Substitutions in a nanobody designed against a PadR family regulator

The target was a PadR family transcriptional regulator from Cytophagales, possibly just one domain of the full protein. The site ran along a helix bearing both nonpolar and acidic side chains and spread onto neighboring loops and the start of another helix.

Target sequence: MSLHLGVLEEIILIILLSKEETYGFDIAVEYESQFNQTISLPAIHVVLKRLEKKDLVSTRMGEPTQERGGKRKRLYKATSKGYEAARTLQEKRTELWKGVPSFNVAAQ

Starting nanobody (VHH): QVQLQESGGGLVQAGGSLRLSCVASGRTESLYGRVWFRQAPGKERKFVAAISDSYTKYAESVKGRFTISRDNAKNTVHLQMNSLKPEDTAVYYCHSYSDSDDDDYWGKGTQVTVSS

In silico complex, binder last:
């Protein structure tokens, strides 16, 4: 179900939607730059595997490079289903927020 | 399996420049890129800049003043820091990820102190 996206799953999916196709390292860097918080590559890969299992992300092997001993790296891209899931959640969060009353945060 | 070592820190007057280096050794073929973080006393570690095969990224606070570059032949990443300000005072850490063993690597850091 689209409502079972975790917070980190949604964030990573949105990062992928903002890019065409990229590597796990680049996703981690985008997260770290946006949130000023470190995130491990294993954590990113766990989330990407869950998104792939849900068909929200697709993967392919990229071209080998000599800098990595000729090994191919996995590229990630959001699917159209991933776009719709993220858009639906954003719309629902916006509707819920409309019910939030004003608070005087300046007094705190 | 991978070691990262920073160098090039020191004391500099405001408006001055420093060039940091991060040398990787060991199984470096598993590294995709490098990230610089910094940590001021009593503050959380903050992103500074990153470089990979496909792009570079800078924190907004350093854009136009800092330049990250890479020398693949020496497994070295540099951070050229110009127009330094007292708020740039921090320990600067080199950081990277390994694709093959899903591990994070950190250097021990190099101190940068900018006096007014």
């Amino acid at each position: 179900m689209s409502l079972h996206l975790g917070v980190l799953e949604e964030i990573i999916l949105i990062i992928l939607l903002s890019k065409e196709e990229t590597y796990g390292f680049d996703i981690a860097v985008e997260y770290e730059s946006q949130f000023n918080q470190t995130i491990s590559l294993p954590a990113i890969h766990v989330v990407l595997k869950r998104l792939e299992k849900k068909d929200l992300v697709s993967t392919r092997m990229g071209e080998p490079t000599q800098e990595r001993g000729g090994k191919r790296k996995r590229l990630y891209k959001a699917t159209s289903k991933g776009y719709e899931a993220a858009r639906t959640l954003q719309e629902k969060r916006t509707e819920l927020w409309k019910g939030v009353p004003s608070f005087n945060v300046a007094a705190q | 399996q991978v070691q990262l070592q920073e160098s090039g820190g020191g004391l500099v007057q405001a408006g001055g420049s420093l060039r940091l280096s991060c040398v990787a050794s060991g199984r470096t073929e598993s590294l995709y890129g490098r990230v610089w973080f910094r940590q001021a006393p009593g503050k959380e570690r903050k992103f500074v800049a990153a470089i990979s095969d496909s792009y570079t990224k800078y924190a907004e606070s350093v854009k136009g003043r800092f330049t990250i570059s890479r020398d693949n032949a020496k497994n070295t990443v540099h951070l050229q820091m110009n127009s330094l300000k007292p708020e740039d005072t921090a320990v600067y850490y080199c950081h990277s990820y390994s694709d093959s063993d899903d591990d994070d690597y950190w250097g021990k850091g190099t101190q940068v102190t900018v006096s007014s």

Residues are numbered sequentially along each chain, without an antibody numbering scheme. All the structures and effects here were computed, so they are plausible predictions that no experiment has checked.

At the start, the binder's CDR1 lay against target Y23 and F25, CDR2 against F25, D26, V29 and E30, and CDR3 near S40, L41 and P42. Framework residues covered target E32, S33, N36 and T38. Each variant carried one substitution and was compared with the parent, meaning the best design up to that point.

Y to L at position 55, in CDR2, made the nanobody more likely to bind, by the model. The tyrosine had packed against target D26 and V29, and the leucine touched the same residues, so the contacts alone did not explain the gain. A compact aliphatic side chain may simply have fitted beside V29 more easily than a ring with a hydroxyl to accommodate. This variant became the parent.

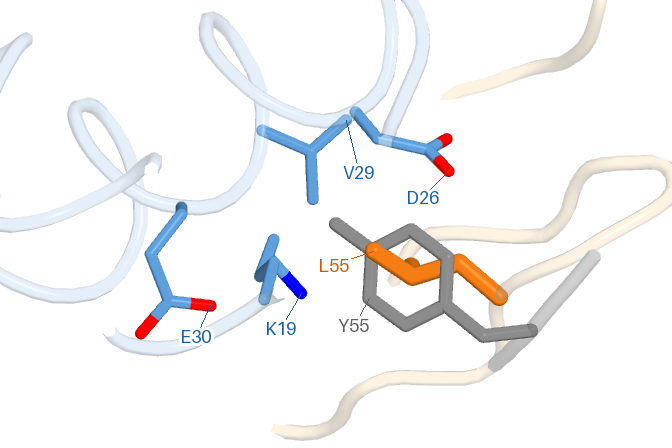
Y to L at binder position 55, with the old side chain in gray, the new one in orange, and target K19, D26, V29 and E30 in blue. These views use one predicted model apiece and draw its polar contacts as dashes; only those that persist from model to model count as bonds in the text.

Y to V at position 32, in CDR1, was predicted to be tolerated. The tyrosine had reached target Y23, F25 and K73, whereas the valine touched only F25, and binder D102 lost its hydrogen bond to target H45. The contact with F25 may have been the part that mattered in this parent. With nothing gained, Y32 stayed.

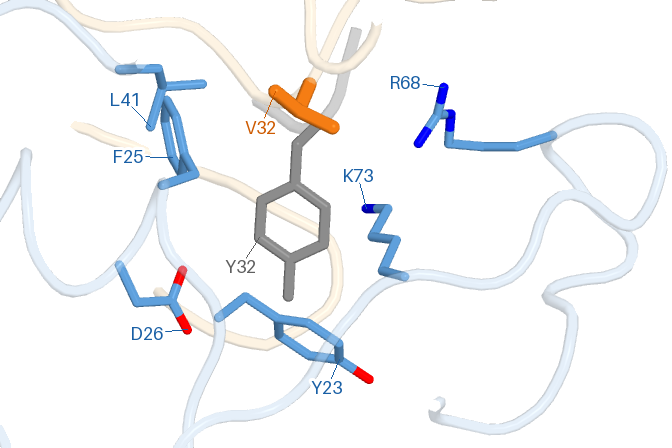
Y to V at binder position 32, near target Y23, F25 and K73.

In CDR3, Y to A at position 97 was predicted to be advantageous. In the parent, the tyrosine had packed against target F25, A28, S40 and L41 and hydrogen bonded to E32 and the backbone of I39. Alanine kept only L41, and binder N72 also lost its hydrogen bond to target E67. The lost contacts could not account for an improvement, but the ring may have been crowding the interface, a reminder that more contacts need not mean a better fit. A97 was carried forward alongside L55.

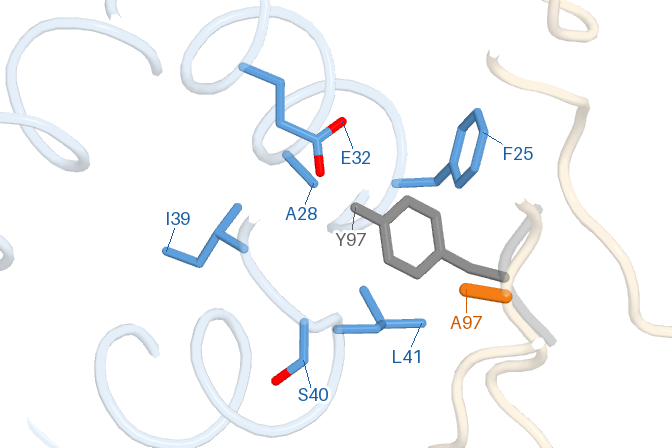
Y to A at binder position 97, among target F25, A28, E32, I39, S40 and L41.

E to D at position 29, in CDR1, left the nanobody about as likely to bind, by the model. Both acids only grazed target R68, so shortening the side chain while keeping its charge probably had little to disturb. The parent was retained.

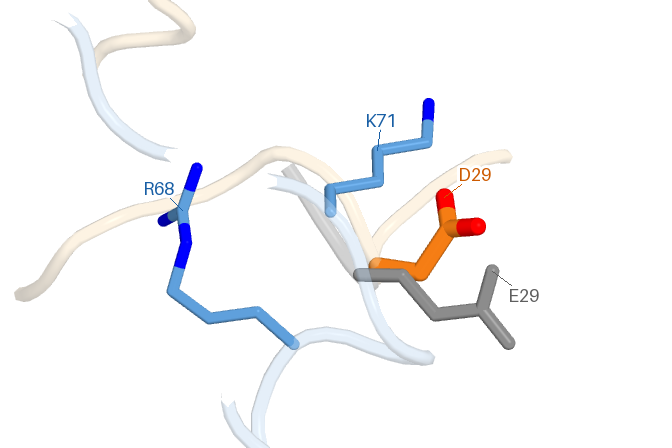
E to D at binder position 29, with target R68 and K71.

The substitution of D to L at position 102, in CDR3, was predicted to be neutral. The aspartate had rested on target P42 and hydrogen bonded to H45, while the leucine simply packed against H45. Nonpolar contact with the histidine ring may have made up for the hydrogen bond, or neither contributed much. It was not adopted.

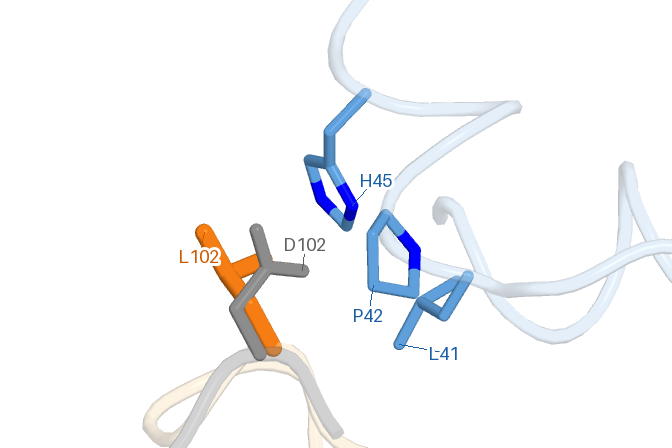
D to L at binder position 102, beside target L41, P42 and H45.

E to S at position 29 was predicted to be tolerated. The serine brushed target R68 and K73, where the glutamate had brushed R68. Elsewhere, binder A97 gained contact with target F25, and binder L31 lost a backbone hydrogen bond to R68. The negative charge seemed dispensable despite the basic residues nearby, and the parent stayed as it was.

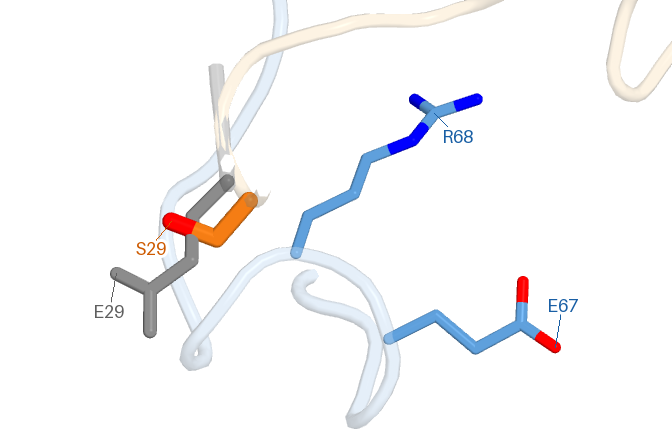
E to S at binder position 29, with target E67 and R68.

With S to L at position 96, in CDR3, the nanobody was less likely to bind, by the model. The serine had been in marginal contact with target F25, and the leucine found no consistent partner. Binder L31 and D104 lost their hydrogen bonds to target R68 and L41, and binder D53 lost its salt bridge to target K73. Such scattered losses suggested that the added bulk had shifted the loops. S96 was kept.

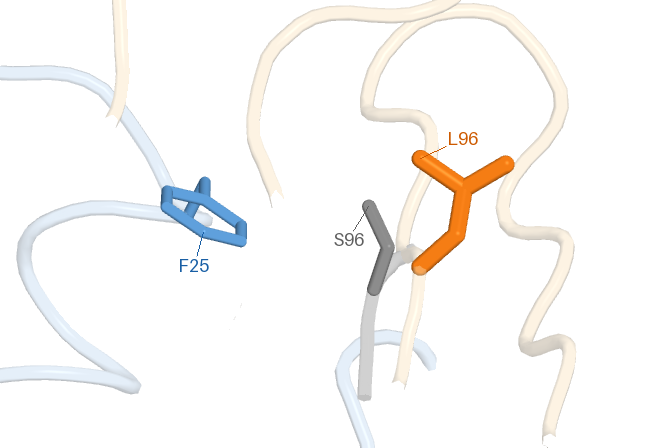
S to L at binder position 96, near target F25.

V to N at position 35, in CDR1, was predicted to be damaging. Both residues packed against target F25. Binder A97 gained contact with that ring, while the salt bridge from binder D53 to target K73 disappeared. An amide gives up favorable interactions with water when buried against a phenyl ring, which may be why it was a poor substitute for valine. The variant was dropped.

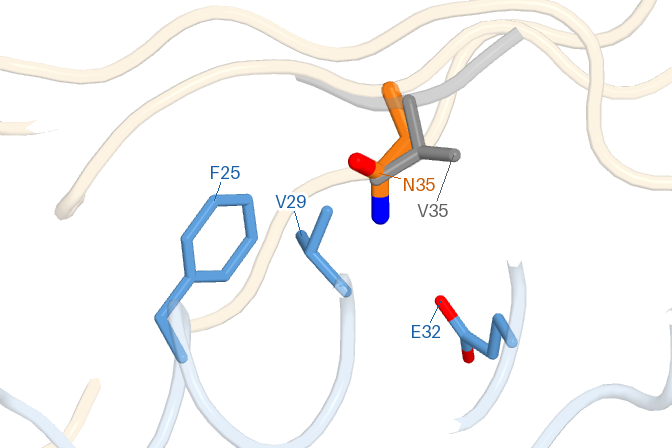
V to N at binder position 35, facing target F25, V29 and E32.

Lengthening a CDR3 acid, D to E at position 104, lowered the modelled likelihood of binding. The aspartate had packed on target S40 and hydrogen bonded to the backbone of L41. Glutamate did both and also touched P42, so no missing contact explained the result. The longer, more flexible side chain may have paid more to hold the same hydrogen bond, and D104 remained.

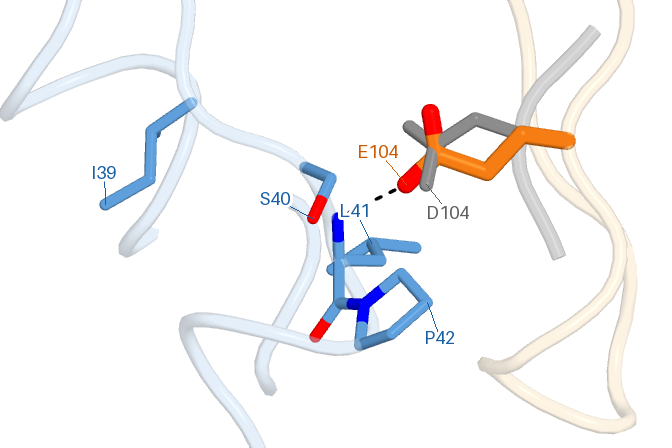
D to E at binder position 104, along target I39, S40, L41 and P42.

V to F at position 35 was predicted to be damaging. Where valine had touched only target F25, phenylalanine also reached A28, V29 and E32. However, binder Y32 lost contact with target K73, binder F47 with V29, and binder D102 lost its hydrogen bond to H45. The ring may have wedged the surfaces apart. Together with the asparagine result, this pointed to a small nonpolar residue here, and V35 stayed.

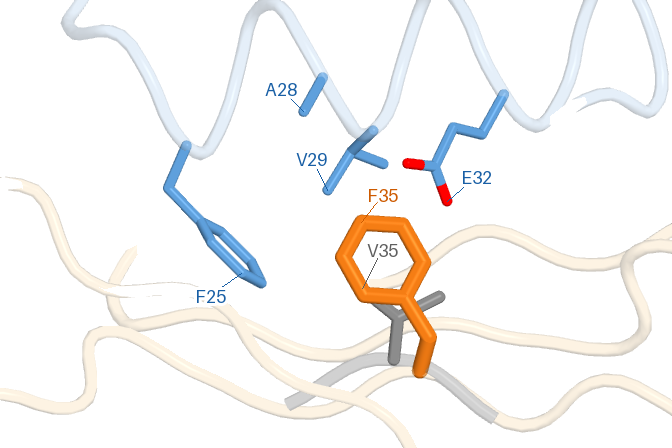
V to F at binder position 35, against target F25, A28, V29 and E32.

For E to Q at position 29, the model predicted essentially no change. The neutral amide skimmed target R68 just as the acid had, and binder A97 picked up contact with target F25. This fitted a peripheral position where charge counted for little. The parent was kept.

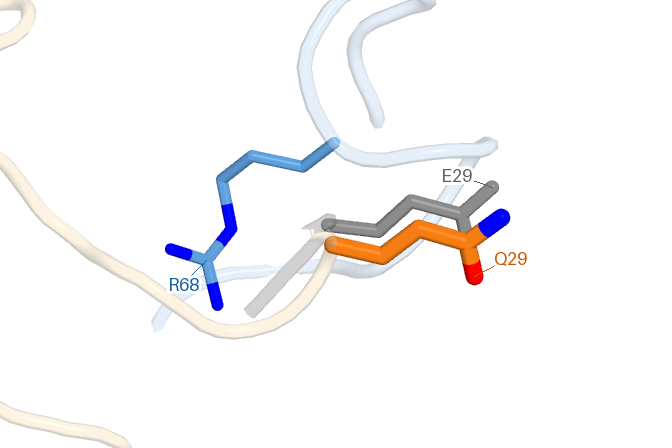
E to Q at binder position 29, next to target R68.

D to V at position 53, in CDR2, was predicted to be tolerated. The aspartate's salt bridge to target K73 gave way to valine packing against target E67. Binder R70 formed a salt bridge with E67, and binder A97 gained contact with target F25. These new interactions may have offset the loss, but the variant did not replace the parent.

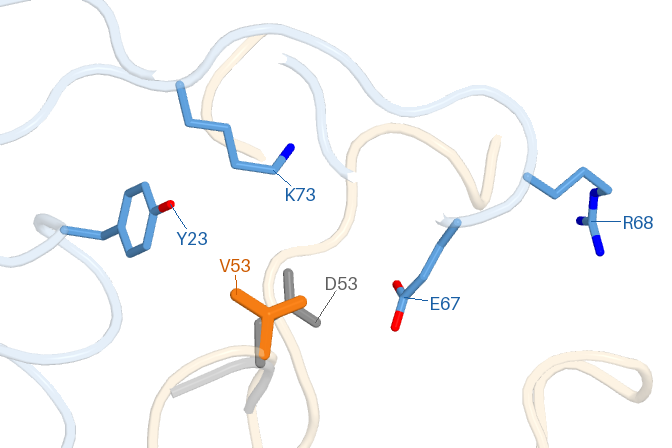
D to V at binder position 53, among target Y23, E67, R68 and K73.

H to L at position 95, at the base of CDR3, made the nanobody far less likely to bind, by the model. The histidine had only just reached target E32, and the leucine made no lasting contact. Binder Y32 gained packing on target D26, but the bonds from binder L31 to target R68 and binder D53 to target K73 were lost. These changes hardly explained so large a drop. The histidine may have supported the loop or offered a polar neighbor to the target's E32, and it was retained.

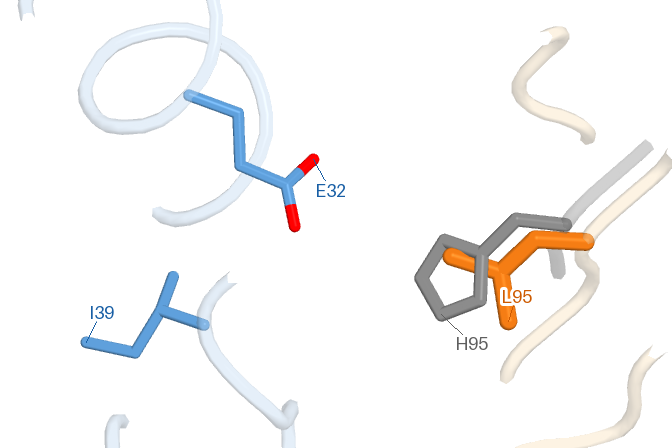
H to L at binder position 95, near target E32 and I39.

D to H at position 104 was predicted to be damaging. The histidine still packed on target S40 but lacked the aspartate's hydrogen bond to the L41 backbone, and binder L31 lost its backbone bond to target R68. Since glutamate had kept the L41 bond and still done worse, the position seemed to need both the carboxylate and its short reach. The variant was discarded.

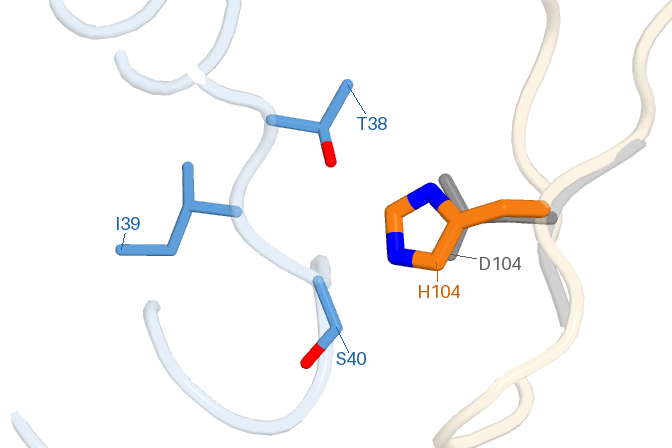
D to H at binder position 104, with the old binder laid onto the new pose beside target T38, I39 and S40.

Back in CDR2, S to T at position 54 was predicted to be neutral. Either hydroxyl hydrogen bonded to target D26, and the extra methyl group apparently found nothing to pack against. The parent did not change.

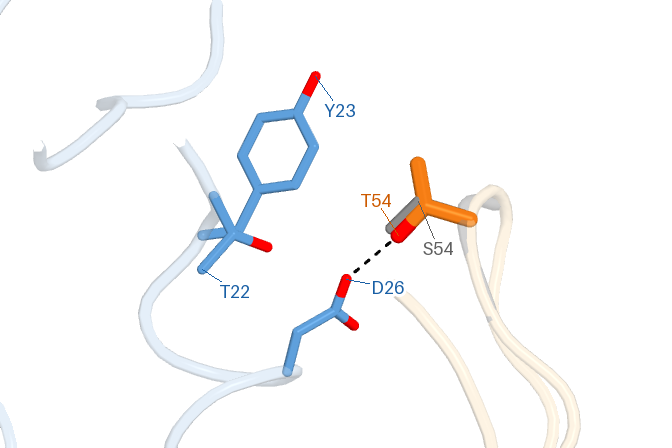
S to T at binder position 54, with target T22, Y23 and D26.

S to L at position 54 was predicted to be advantageous. The leucine gave up the hydrogen bond to target D26 and packed against T22 and Y23 instead. Binder Y32 left target R68 to pack on and hydrogen bond with D26, binder N72 regained its hydrogen bond to target E67, and binder D53 lost its salt bridge to K73. Leucine probably gained by covering surface that serine and threonine were too short to reach, while D26 still had a partner. This variant, with L54, L55 and A97, became the parent.

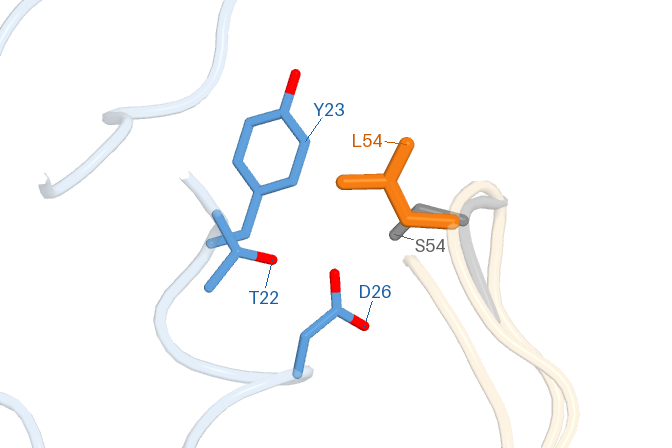
S to L at binder position 54, with target T22, Y23 and D26.

In this new parent, E to D at position 29 was predicted to be tolerated. The glutamate had lightly touched target R68 and K71, the aspartate only R68, and binder D99 gained a salt bridge to target K73. The position still appeared indifferent to side-chain length, and E29 stayed.

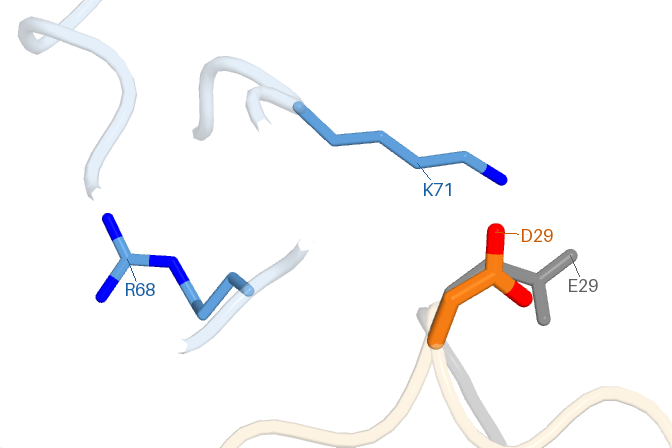
E to D at binder position 29 in the L54 parent, with target R68 and K71.

G to S at position 33, in CDR1, was predicted to be severely damaging. The glycine had scarcely met target F25, whereas the serine packed against it. Meanwhile binder Y32 lost its packing and hydrogen bond with target D26, and binder L54 lost contact with target T22. Even a small side chain may have been too much beside F25, or the loop may have needed a backbone shape that favors glycine. G33 was kept.

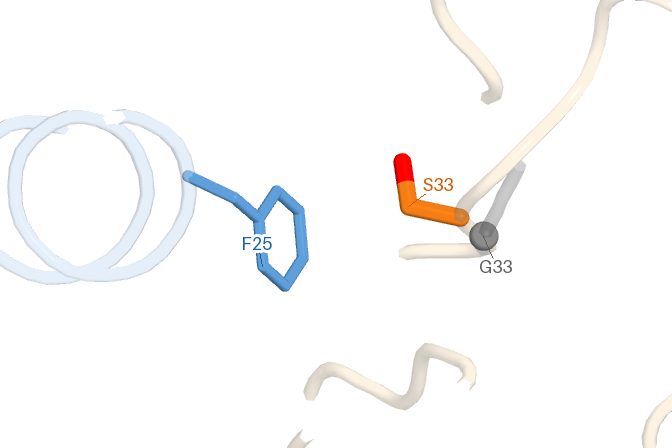
G to S at binder position 33, with the old binder laid onto the new pose beside target F25.

R to Y at position 34, in CDR1, left the modelled likelihood of binding about the same. Neither side chain did more than graze target F25, which may be why so different a residue was accepted. Binder Y32 exchanged its interactions with target D26 for packing on L41. The substitution was not carried forward.

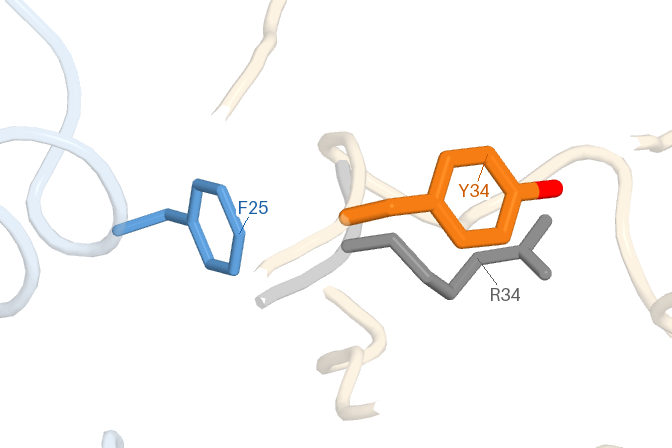
R to Y at binder position 34, near target F25.

The best design overall combined S to L at position 54, Y to L at position 55 and Y to A at position 97. By the model, it was far more likely to bind than the starting nanobody, and its interface was predicted with confidence.

Final nanobody: QVQLQESGGGLVQAGGSLRLSCVASGRTESLYGRVWFRQAPGKERKFVAAISDLLTKYAESVKGRFTISRDNAKNTVHLQMNSLKPEDTAVYYCHSASDSDDDDYWGKGTQVTVSS

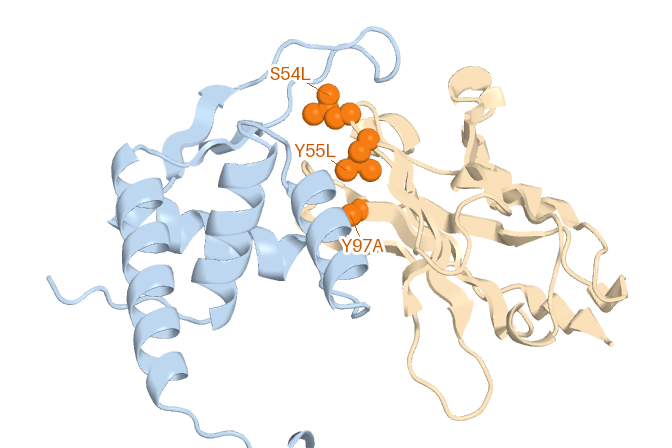
The final complex, with the target in pale blue, the binder in pale orange, and the side chains that differ from the start as orange spheres.

For this target, the predictions favored a close, uncrowded fit around its F25, V29 and L41. On the binder, that meant glycine at 33, a small nonpolar residue at 35, alanine rather than tyrosine at 97, and keeping S96 and H95 despite their faint contacts. They also favored leucines at 54 and 55, covering target T22, Y23, D26 and V29, and an aspartate at 104 to meet the backbone of target L41. Binder F37, K46, F47, A50, S52, K57 and W106 supplied much of the remaining interface, including the salt bridge from K57 to target E30, but were never varied.

Binder positions 29, 32, 34, 53 and 102 accepted the substitutions tried without a predicted gain. The changes to avoid, by the model, were above all a serine at 33 or a leucine at 95, followed by added bulk at 35 or 96, an amide at 35, and a longer acid or a histidine at 104.